Mutating an antibody Fv against a haloalkane dehalogenase

The target was the AB hydrolase-1 domain of haloalkane dehalogenase from Bradyrhizobium diazoefficiens.

Target sequence: PVVLFLHGNPTSSHIWRNILPLVSPVAHCIAPDLIGFGQSGKPDIAYRFFDHVRYLDAFIEQRGVTSAYLVAQDWGTALAFHLAARRPDFVRGLAFMEFIRPMPTWQDFHH

Starting Fv, numbered sequentially along each chain: VH: QVQLVQSGAEVKKPGASVKVSCKGSGYTFSYFAMHWVRQAPGQRLEWIGEIRPEYGTIKYNQKFKGRVTLTVDISASTAYMELSSLRSEDTAVYYCARAREYSENPGSMSIWGQGTLVTVSS VL: DVVMTQSPLSLPVTPGEPASISCRSSQSVLEFLGETFLNWYLQKPGQSPQLLIYGASNRASGVPDRFSGSGSGTDFTLKISRVEAEDVGVYYCMQKNLLSNTFGQGTKVEIK

This is the structural model for those sequences.
Amino acid sequence: PVVLFLHGNPTSSHIWRNILPLVSPVAHCIAPDLIGFGQSGKPDIAYRFFDHVRYLDAFIEQRGVTSAYLVAQDWGTALAFHLAARRPDFVRGLAFMEFIRPMPTWQDFHH
Amino acid sequence: QVQLVQSGAEVKKPGASVKVSCKGSGYTFSYFAMHWVRQAPGQRLEWIGEIRPEYGTIKYNQKFKGRVTLTVDISASTAYMELSSLRSEDTAVYYCARAREYSENPGSMSIWGQGTLVTVSS
Amino acid sequence: DVVMTQSPLSLPVTPGEPASISCRSSQSVLEFLGETFLNWYLQKPGQSPQLLIYGASNRASGVPDRFSGSGSGTDFTLKISRVEAEDVGVYYCMQKNLLSNTFGQGTKVEIK
Repeated sequence: PVVLFLHGNPTSSHIWRNILPLVSPVAHCIAPDLIGFGQSGKPDIAYRFFDHVRYLDAFIEQRGVTSAYLVAQDWGTALAFHLAARRPDFVRGLAFMEFIRPMPTWQDFHH
Repeated sequence: QVQLVQSGAEVKKPGASVKVSCKGSGYTFSYFAMHWVRQAPGQRLEWIGEIRPEYGTIKYNQKFKGRVTLTVDISASTAYMELSSLRSEDTAVYYCARAREYSENPGSMSIWGQGTLVTVSS
Repeated sequence: DVVMTQSPLSLPVTPGEPASISCRSSQSVLEFLGETFLNWYLQKPGQSPQLLIYGASNRASGVPDRFSGSGSGTDFTLKISRVEAEDVGVYYCMQKNLLSNTFGQGTKVEIK
């Protein structure tokens, strides 16, 4: 089986470092770095969601992945749901960690 | 065309080390785990370990108790298996192998190197 | 450790006849995300091994449909519906879990 790991903002594929060794003996693990999600302080990251959708689509095609289980975190959850809605035959299962939560102000979200 | 080409046969004395190379071509080297398997004369296949170049994960057969080291050089598309403290029972053909495609499970070995004979004799 | 036991260890066959090889595991073979981690390999004389069956029952690319795999838990079977001369060699089952990969002893198939 293939397991595709989708990180969110401001993280990177590094968040999977402790999980990948446990799963890799029994799955083809793929953990792309989603450009822009891992870069904090960019004011237009939220407006770039569909750029990440396009990147992920091209990534999947280039890797030759035809179906996968998705593990998603934060904004990666939004990408996973968007992918599942568009390509139900591609997504074999979903697991989620951390959801994007409503924030009262911008300052509460940024460090 | 996907190929795995291994280094040539080696003759070693007990207590020495050997390092076998496995060069992959025809695919993106980092995308697939590389397995190492050996076969002593007249014996069954024996798994040595696996290395996943992209994320750096390695698993070893515990039987080798720290005598084996798996490494990769991604820029050279080459995997290496080093076996130290050689004994006569380490005389075997050593193979590298990988899955052909993602539809196979990660333990599947569809693409094999030609094998490298390592002879350990006094 | 998991022990894989094959039966028979030697299997003389007549071309055109069916053949069957048994593989028994000392522990239930791992299932994870819809995959059963039991594979079958053939090593023809003087050659590297080749994958025949993965996931207990899925034929690898290019493997003729006369080969089939079945079983679950601890008991698995490889069948050849009509043996051909090119099918001679040693057949191995293999299990994979989180710790190790383990091959059976091998079954030598040869023409009588």

All structures and outcomes here came from computational prediction, and none was measured in an experiment.

The first candidate combined heavy R52Y, T57I and Y102L. Heavy R52 had hydrogen-bonded to the target's C29 backbone, heavy T57 had met target P21 and S24, and heavy Y102 had lain against target V2, H28, I30, R63 and V65. With these mutations in place, predicted binding fell sharply. The Fv could not be placed reliably, so contacts could not explain the loss.

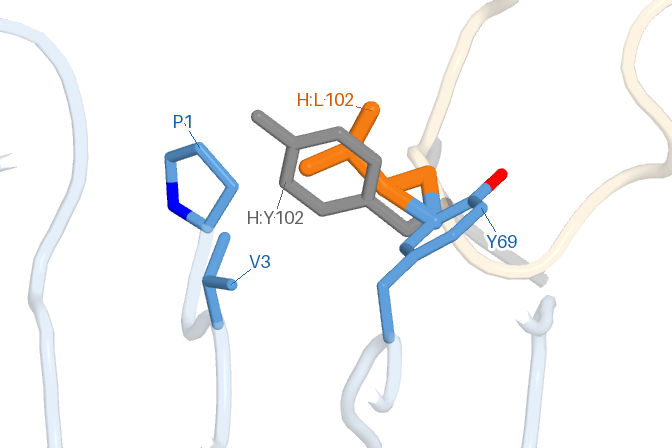
Heavy Y102L near target P1, V3 and Y69, with the old binder overlaid on the new pose, the old side chain gray, the new one orange and target residues blue. Each close-up shows one of several predicted models, with close polar atoms joined by dashes; some don't hold up in repeat predictions, and the text doesn't count them.

Next came heavy T57L, Y102M and E104Y, changing two of the same positions plus heavy E104, whose backbone had hydrogen-bonded to target H28. Swapping them in was predicted to leave the Fv a much weaker binder. No dependable complex emerged, and no single mutation could be blamed.

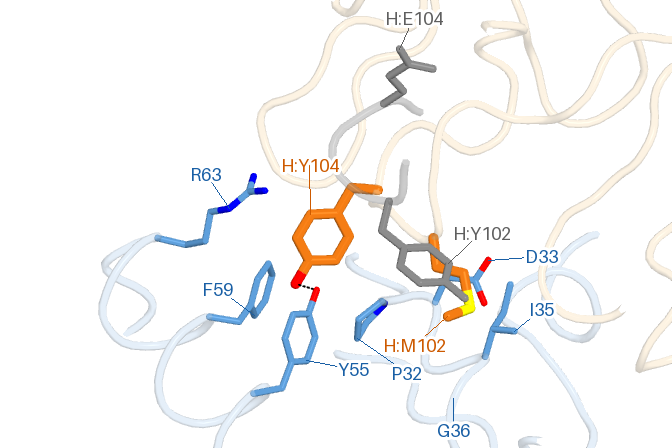
Heavy Y102M and E104Y, old binder overlaid on the new pose, near target residues including D33, F59 and R63.

Light E35D, K96R and L98W changed residues that had touched target P1, P25 and V26, respectively. In this variant, predicted recognition of the target improved, and it became the parent sequence. All three kept their partners, including the hydrogen bond from light position 96 to the target's P25 backbone. Heavy P106 gained contact with target P1, while heavy K59 lost target P25. The larger tryptophan may have covered the target's valine better, though its contribution was not isolated.

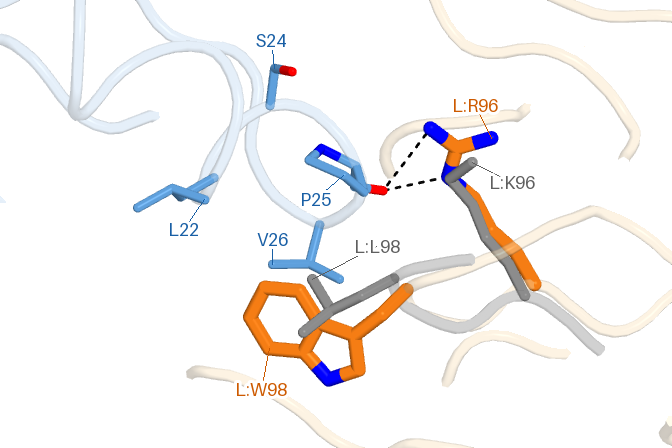
Light L98W and K96R beside target L22, S24, P25 and V26.

Heavy T57I was then tried alone. In the current parent sequence, this CDR-H2 threonine rested against target P21. With isoleucine in place, predicted binding rose, and the mutation was kept. The new side chain reached target L20, P21 and S24, and heavy K59 gained a hydrogen bond to the target's P21 backbone. A slightly larger, nonpolar side chain probably suited this mostly hydrophobic stretch of helix.

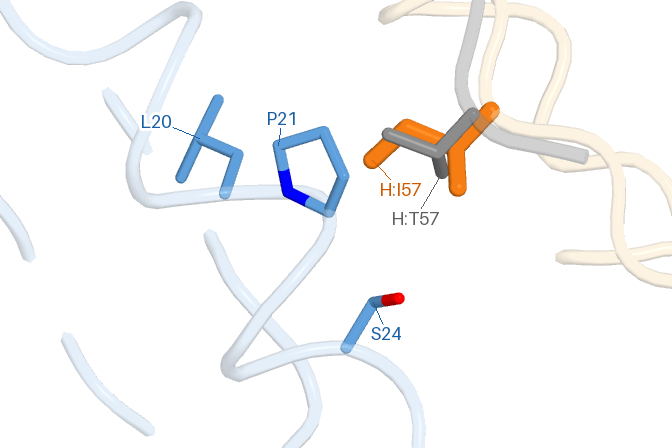
Heavy T57I beside target L20, P21 and S24.

Heavy I57Y, A99S and Y102L replaced that isoleucine, an alanine that grazed target H28, and the tyrosine spanning the patch around it. Swapping them in gave a weaker predicted binder. Heavy Y57 traded target L20 for P25, heavy L102 missed target I30 and R63, and heavy S99 remained marginal. Hydrogen bonds from heavy K59 and light L33 also disappeared. Poorer hydrophobic packing was a plausible cause, though the mutations could not be separated.

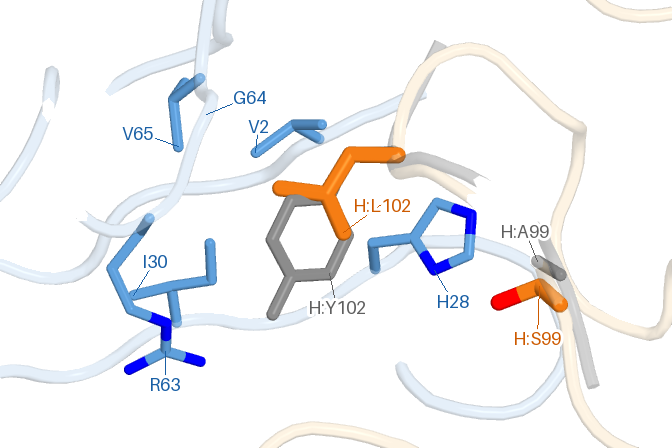
Heavy Y102L and A99S with target V2, H28, I30, R63, G64 and V65.

Another candidate carried heavy Y31K, Y102A and P106F. Both tyrosines had touched target R63, and the proline had sat against target P1, V26, A27 and H28. In this variant, computed recognition was far poorer than in the parent sequence. There was no trustworthy structure to inspect, but removing two aromatic rings and a loop-stiffening proline may have cost both packing and shape.

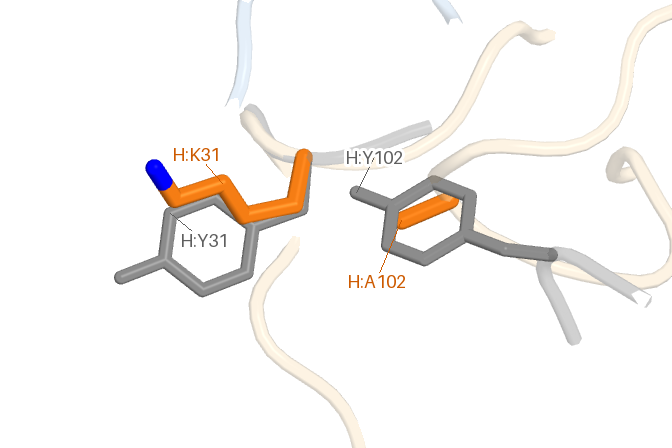
Heavy Y102A and Y31K, old binder overlaid on the new pose, with no target residue in drawing range.

Heavy E54W and P106Y were paired with light L33E. Besides changing the same proline, they replaced a glutamate salt-bridged to target R63 and a leucine lying against target P1 and Y69. With these in place, predicted binding fell steeply. The binding position was uncertain, leaving the lost charge pair, added bulk and new charge at a nonpolar contact as possible causes.

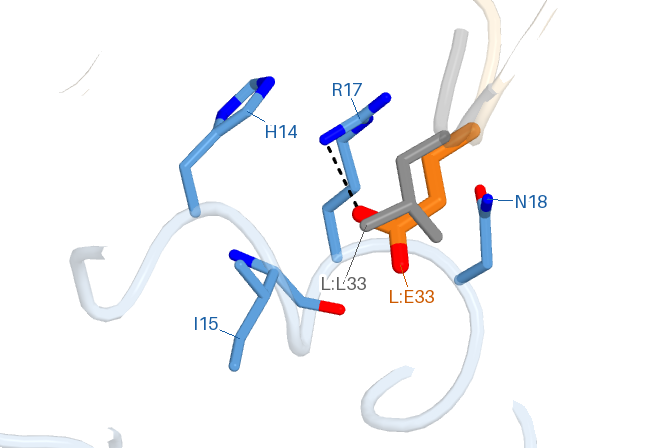
Light L33E, old binder overlaid on the new pose, near target H14, I15, R17 and N18.

Heavy A99P and Y102L came next, with light D35E. The alanine had only brushed target H28, the tyrosine had covered its usual patch, and the aspartate had touched target P1. Swapping them in was expected to leave an about equally good binder, and the parent sequence stayed unchanged. Heavy L102 again lost target I30 and R63, but heavy P99 now pressed against target H28, and light E35 kept target P1. The proline may have compensated for the smaller side chain at heavy 102.

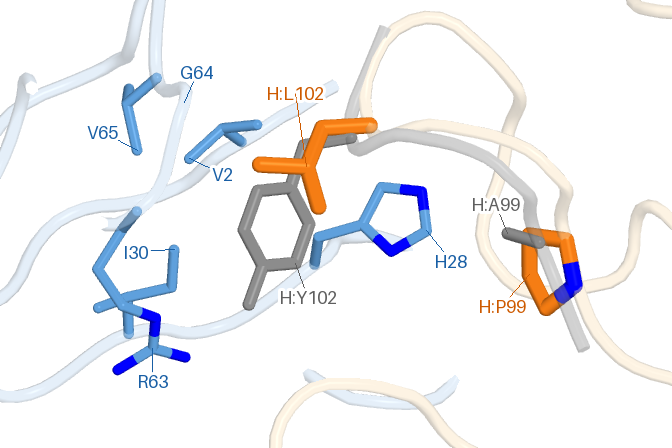
Heavy Y102L and A99P with target V2, H28, I30, R63, G64 and V65.

Heavy E101N, S103D and N105P all lay in CDR-H3. The serine had no consistent target contact, and the other two only skimmed target H28. In this variant, predicted recognition was slightly improved, and all three mutations were carried forward. Heavy D103 hydrogen-bonded to target T66, while the other two stayed peripheral. Light L30 gained contact with target V26, and light W98 lost one with target P25. The new bond or a stiffer loop could have supplied the small gain.

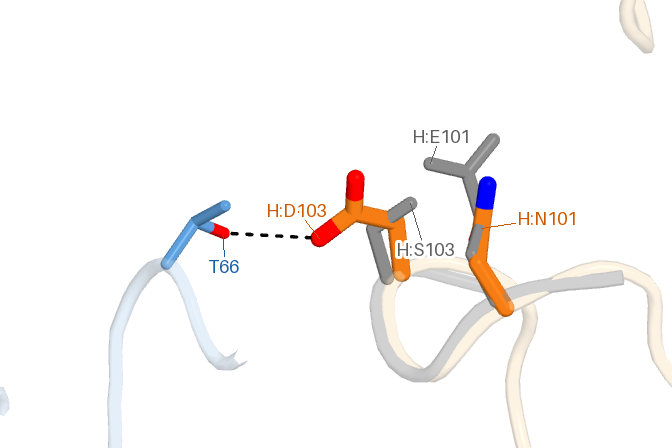
Heavy E101N and S103D with target T66.

The following candidate joined heavy K59N to light L33F and N97L. The lysine had bonded to the target's P21 backbone, the leucine's backbone had bonded to target Y69, and the asparagine had grazed target P25 and V26. With these mutations in place, modelled binding fell. Both hydrogen bonds vanished, although light F33 still touched target P1 and Y69, and heavy Y31 lost target Q62. New contacts elsewhere, including a bond from heavy Y102 to target R63, apparently did not make up the difference.

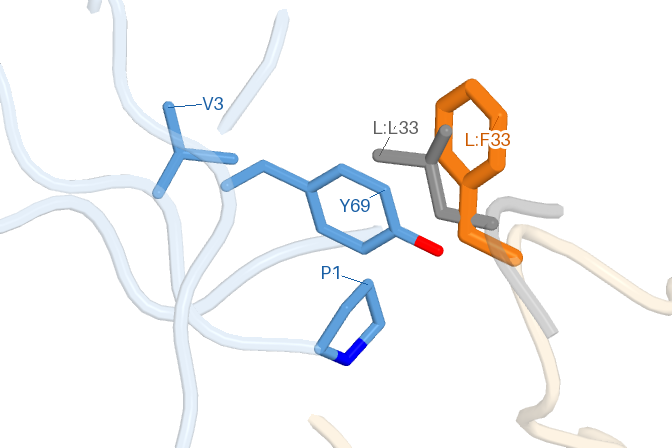
Light L33F beside target P1, V3 and Y69.

Heavy M34I, Y102L and E104D changed a methionine with no lasting target contact, the broadly packed tyrosine, and the glutamate bonded through its backbone to target H28. Swapping them in left the Fv a weaker predicted binder. Heavy D104 preserved the backbone bond, but heavy L102 touched only target H28, and heavy Y31 let go of target Q62. The shrunken contact patch seemed a likely contributor.

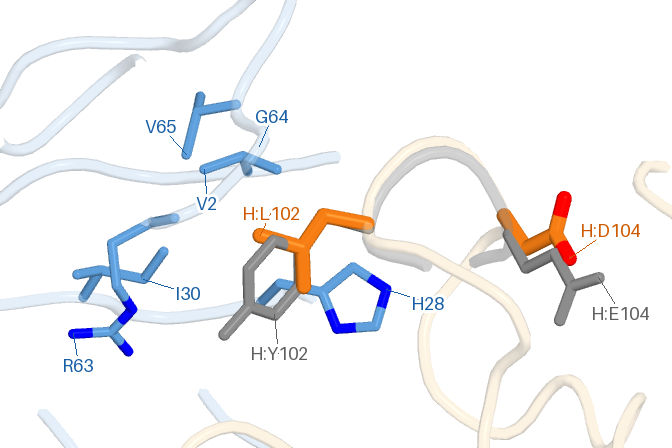
Heavy Y102L and E104D with target V2, H28, I30, R63, G64 and V65.

Heavy E54W, on its own, replaced the glutamate paired with target R63. In this variant, predicted recognition was poorer than in the parent sequence. The tryptophan found no steady partner, and hydrogen bonds from heavy Y31 to target Q62 and from heavy R52 to target C29 were lost. Heavy R52 bonded to target S24 instead, and heavy Y102 to target R63. The glutamate probably both held the target's arginine and offset its repulsion from nearby heavy R52.

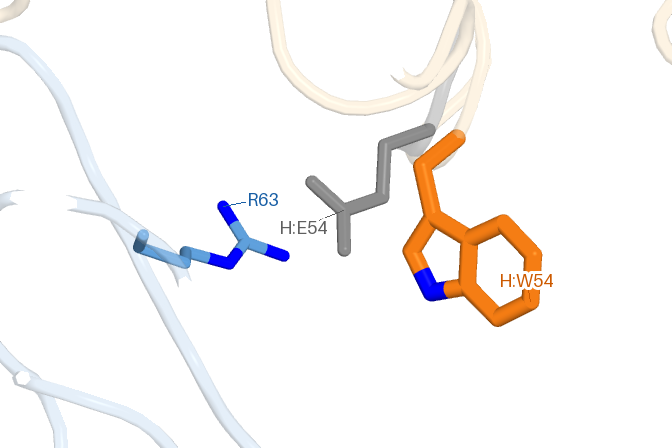
Heavy E54W with target R63.

Heavy Y102E and P106G were combined with light L33F. The tyrosine and proline had shared target H28, the proline also covering target V26 and A27, while the leucine had met target P1 and Y69. With these in place, predicted binding dropped a long way. No reliable arrangement was found, though a charge facing hydrophobic residues and a more flexible CDR-H3 were both plausible liabilities.

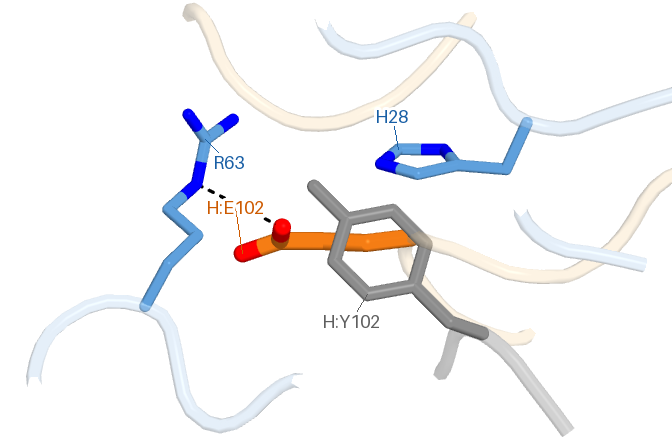
Heavy Y102E, old binder overlaid on the new pose, with target H28 and R63.

Heavy Y102R changed only the tyrosine lying across target V2, H28, I30, R63 and V65. Swapping in arginine was predicted to make the Fv a far weaker binder. Its contacts could not be assigned with confidence, but the loss belonged to this one mutation. A flexible, positive side chain probably made a poor substitute for a ring on a largely nonpolar patch beside target R63.

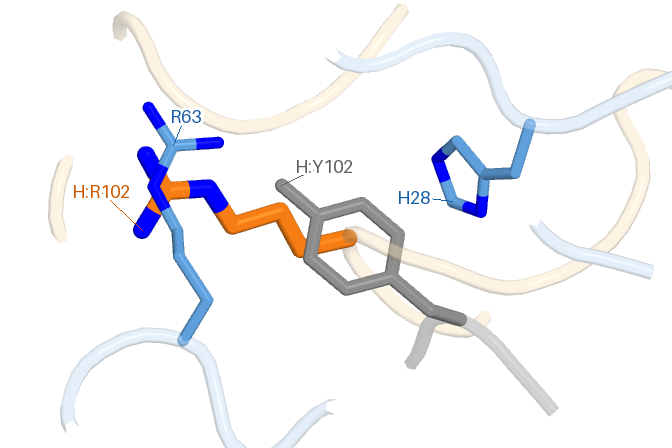
Heavy Y102R, old binder overlaid on the new pose, with target H28 and R63.

The best candidate overall carried heavy T57I, E101N, S103D and N105P with light E35D, K96R and L98W. Its predicted binding ranked far above that of the starting Fv, and its modelled interface was moderately confident.

Final sequence: VH: QVQLVQSGAEVKKPGASVKVSCKGSGYTFSYFAMHWVRQAPGQRLEWIGEIRPEYGIIKYNQKFKGRVTLTVDISASTAYMELSSLRSEDTAVYYCARARNYDEPPGSMSIWGQGTLVTVSS VL: DVVMTQSPLSLPVTPGEPASISCRSSQSVLEFLGDTFLNWYLQKPGQSPQLLIYGASNRASGVPDRFSGSGSGTDFTLKISRVEAEDVGVYYCMQRNWLSNTFGQGTKVEIK

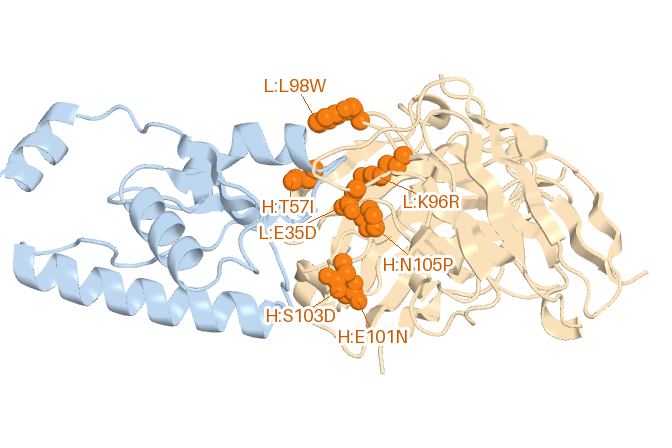
The final complex, with the target pale blue, the Fv pale orange and side chains that differ from the start as orange spheres.

The predictions favored tyrosine at heavy 102, covering target V2, H28, I30, R63 and V65. They also favored glutamate at heavy 54 opposite target R63, and isoleucine at heavy 57 against the helix at target L20, P21 and S24. Single mutations supported each of these preferences. Heavy Y55 also packed against target L20, I30 and A31, but was never varied.

Evidence elsewhere came from grouped mutations. The favored candidates surrounded target V26 with nonpolar side chains, including heavy P106 and light W98, and kept leucine at light 33 against target P1 and Y69. Heavy K59 and light R96 offered long hydrogen-bond donors to the target's backbone, while heavy Y31 and D103 supplied polar partners for target Q62 and T66.

The clearest things to avoid were arginine at heavy 102 and tryptophan in place of the heavy 54 salt bridge. Leucine at heavy 102 held level in only one combination, and every other candidate lacking that tyrosine had weaker predicted binding. Candidates that replaced heavy P106 or light L33 also fared worse, though always alongside other mutations.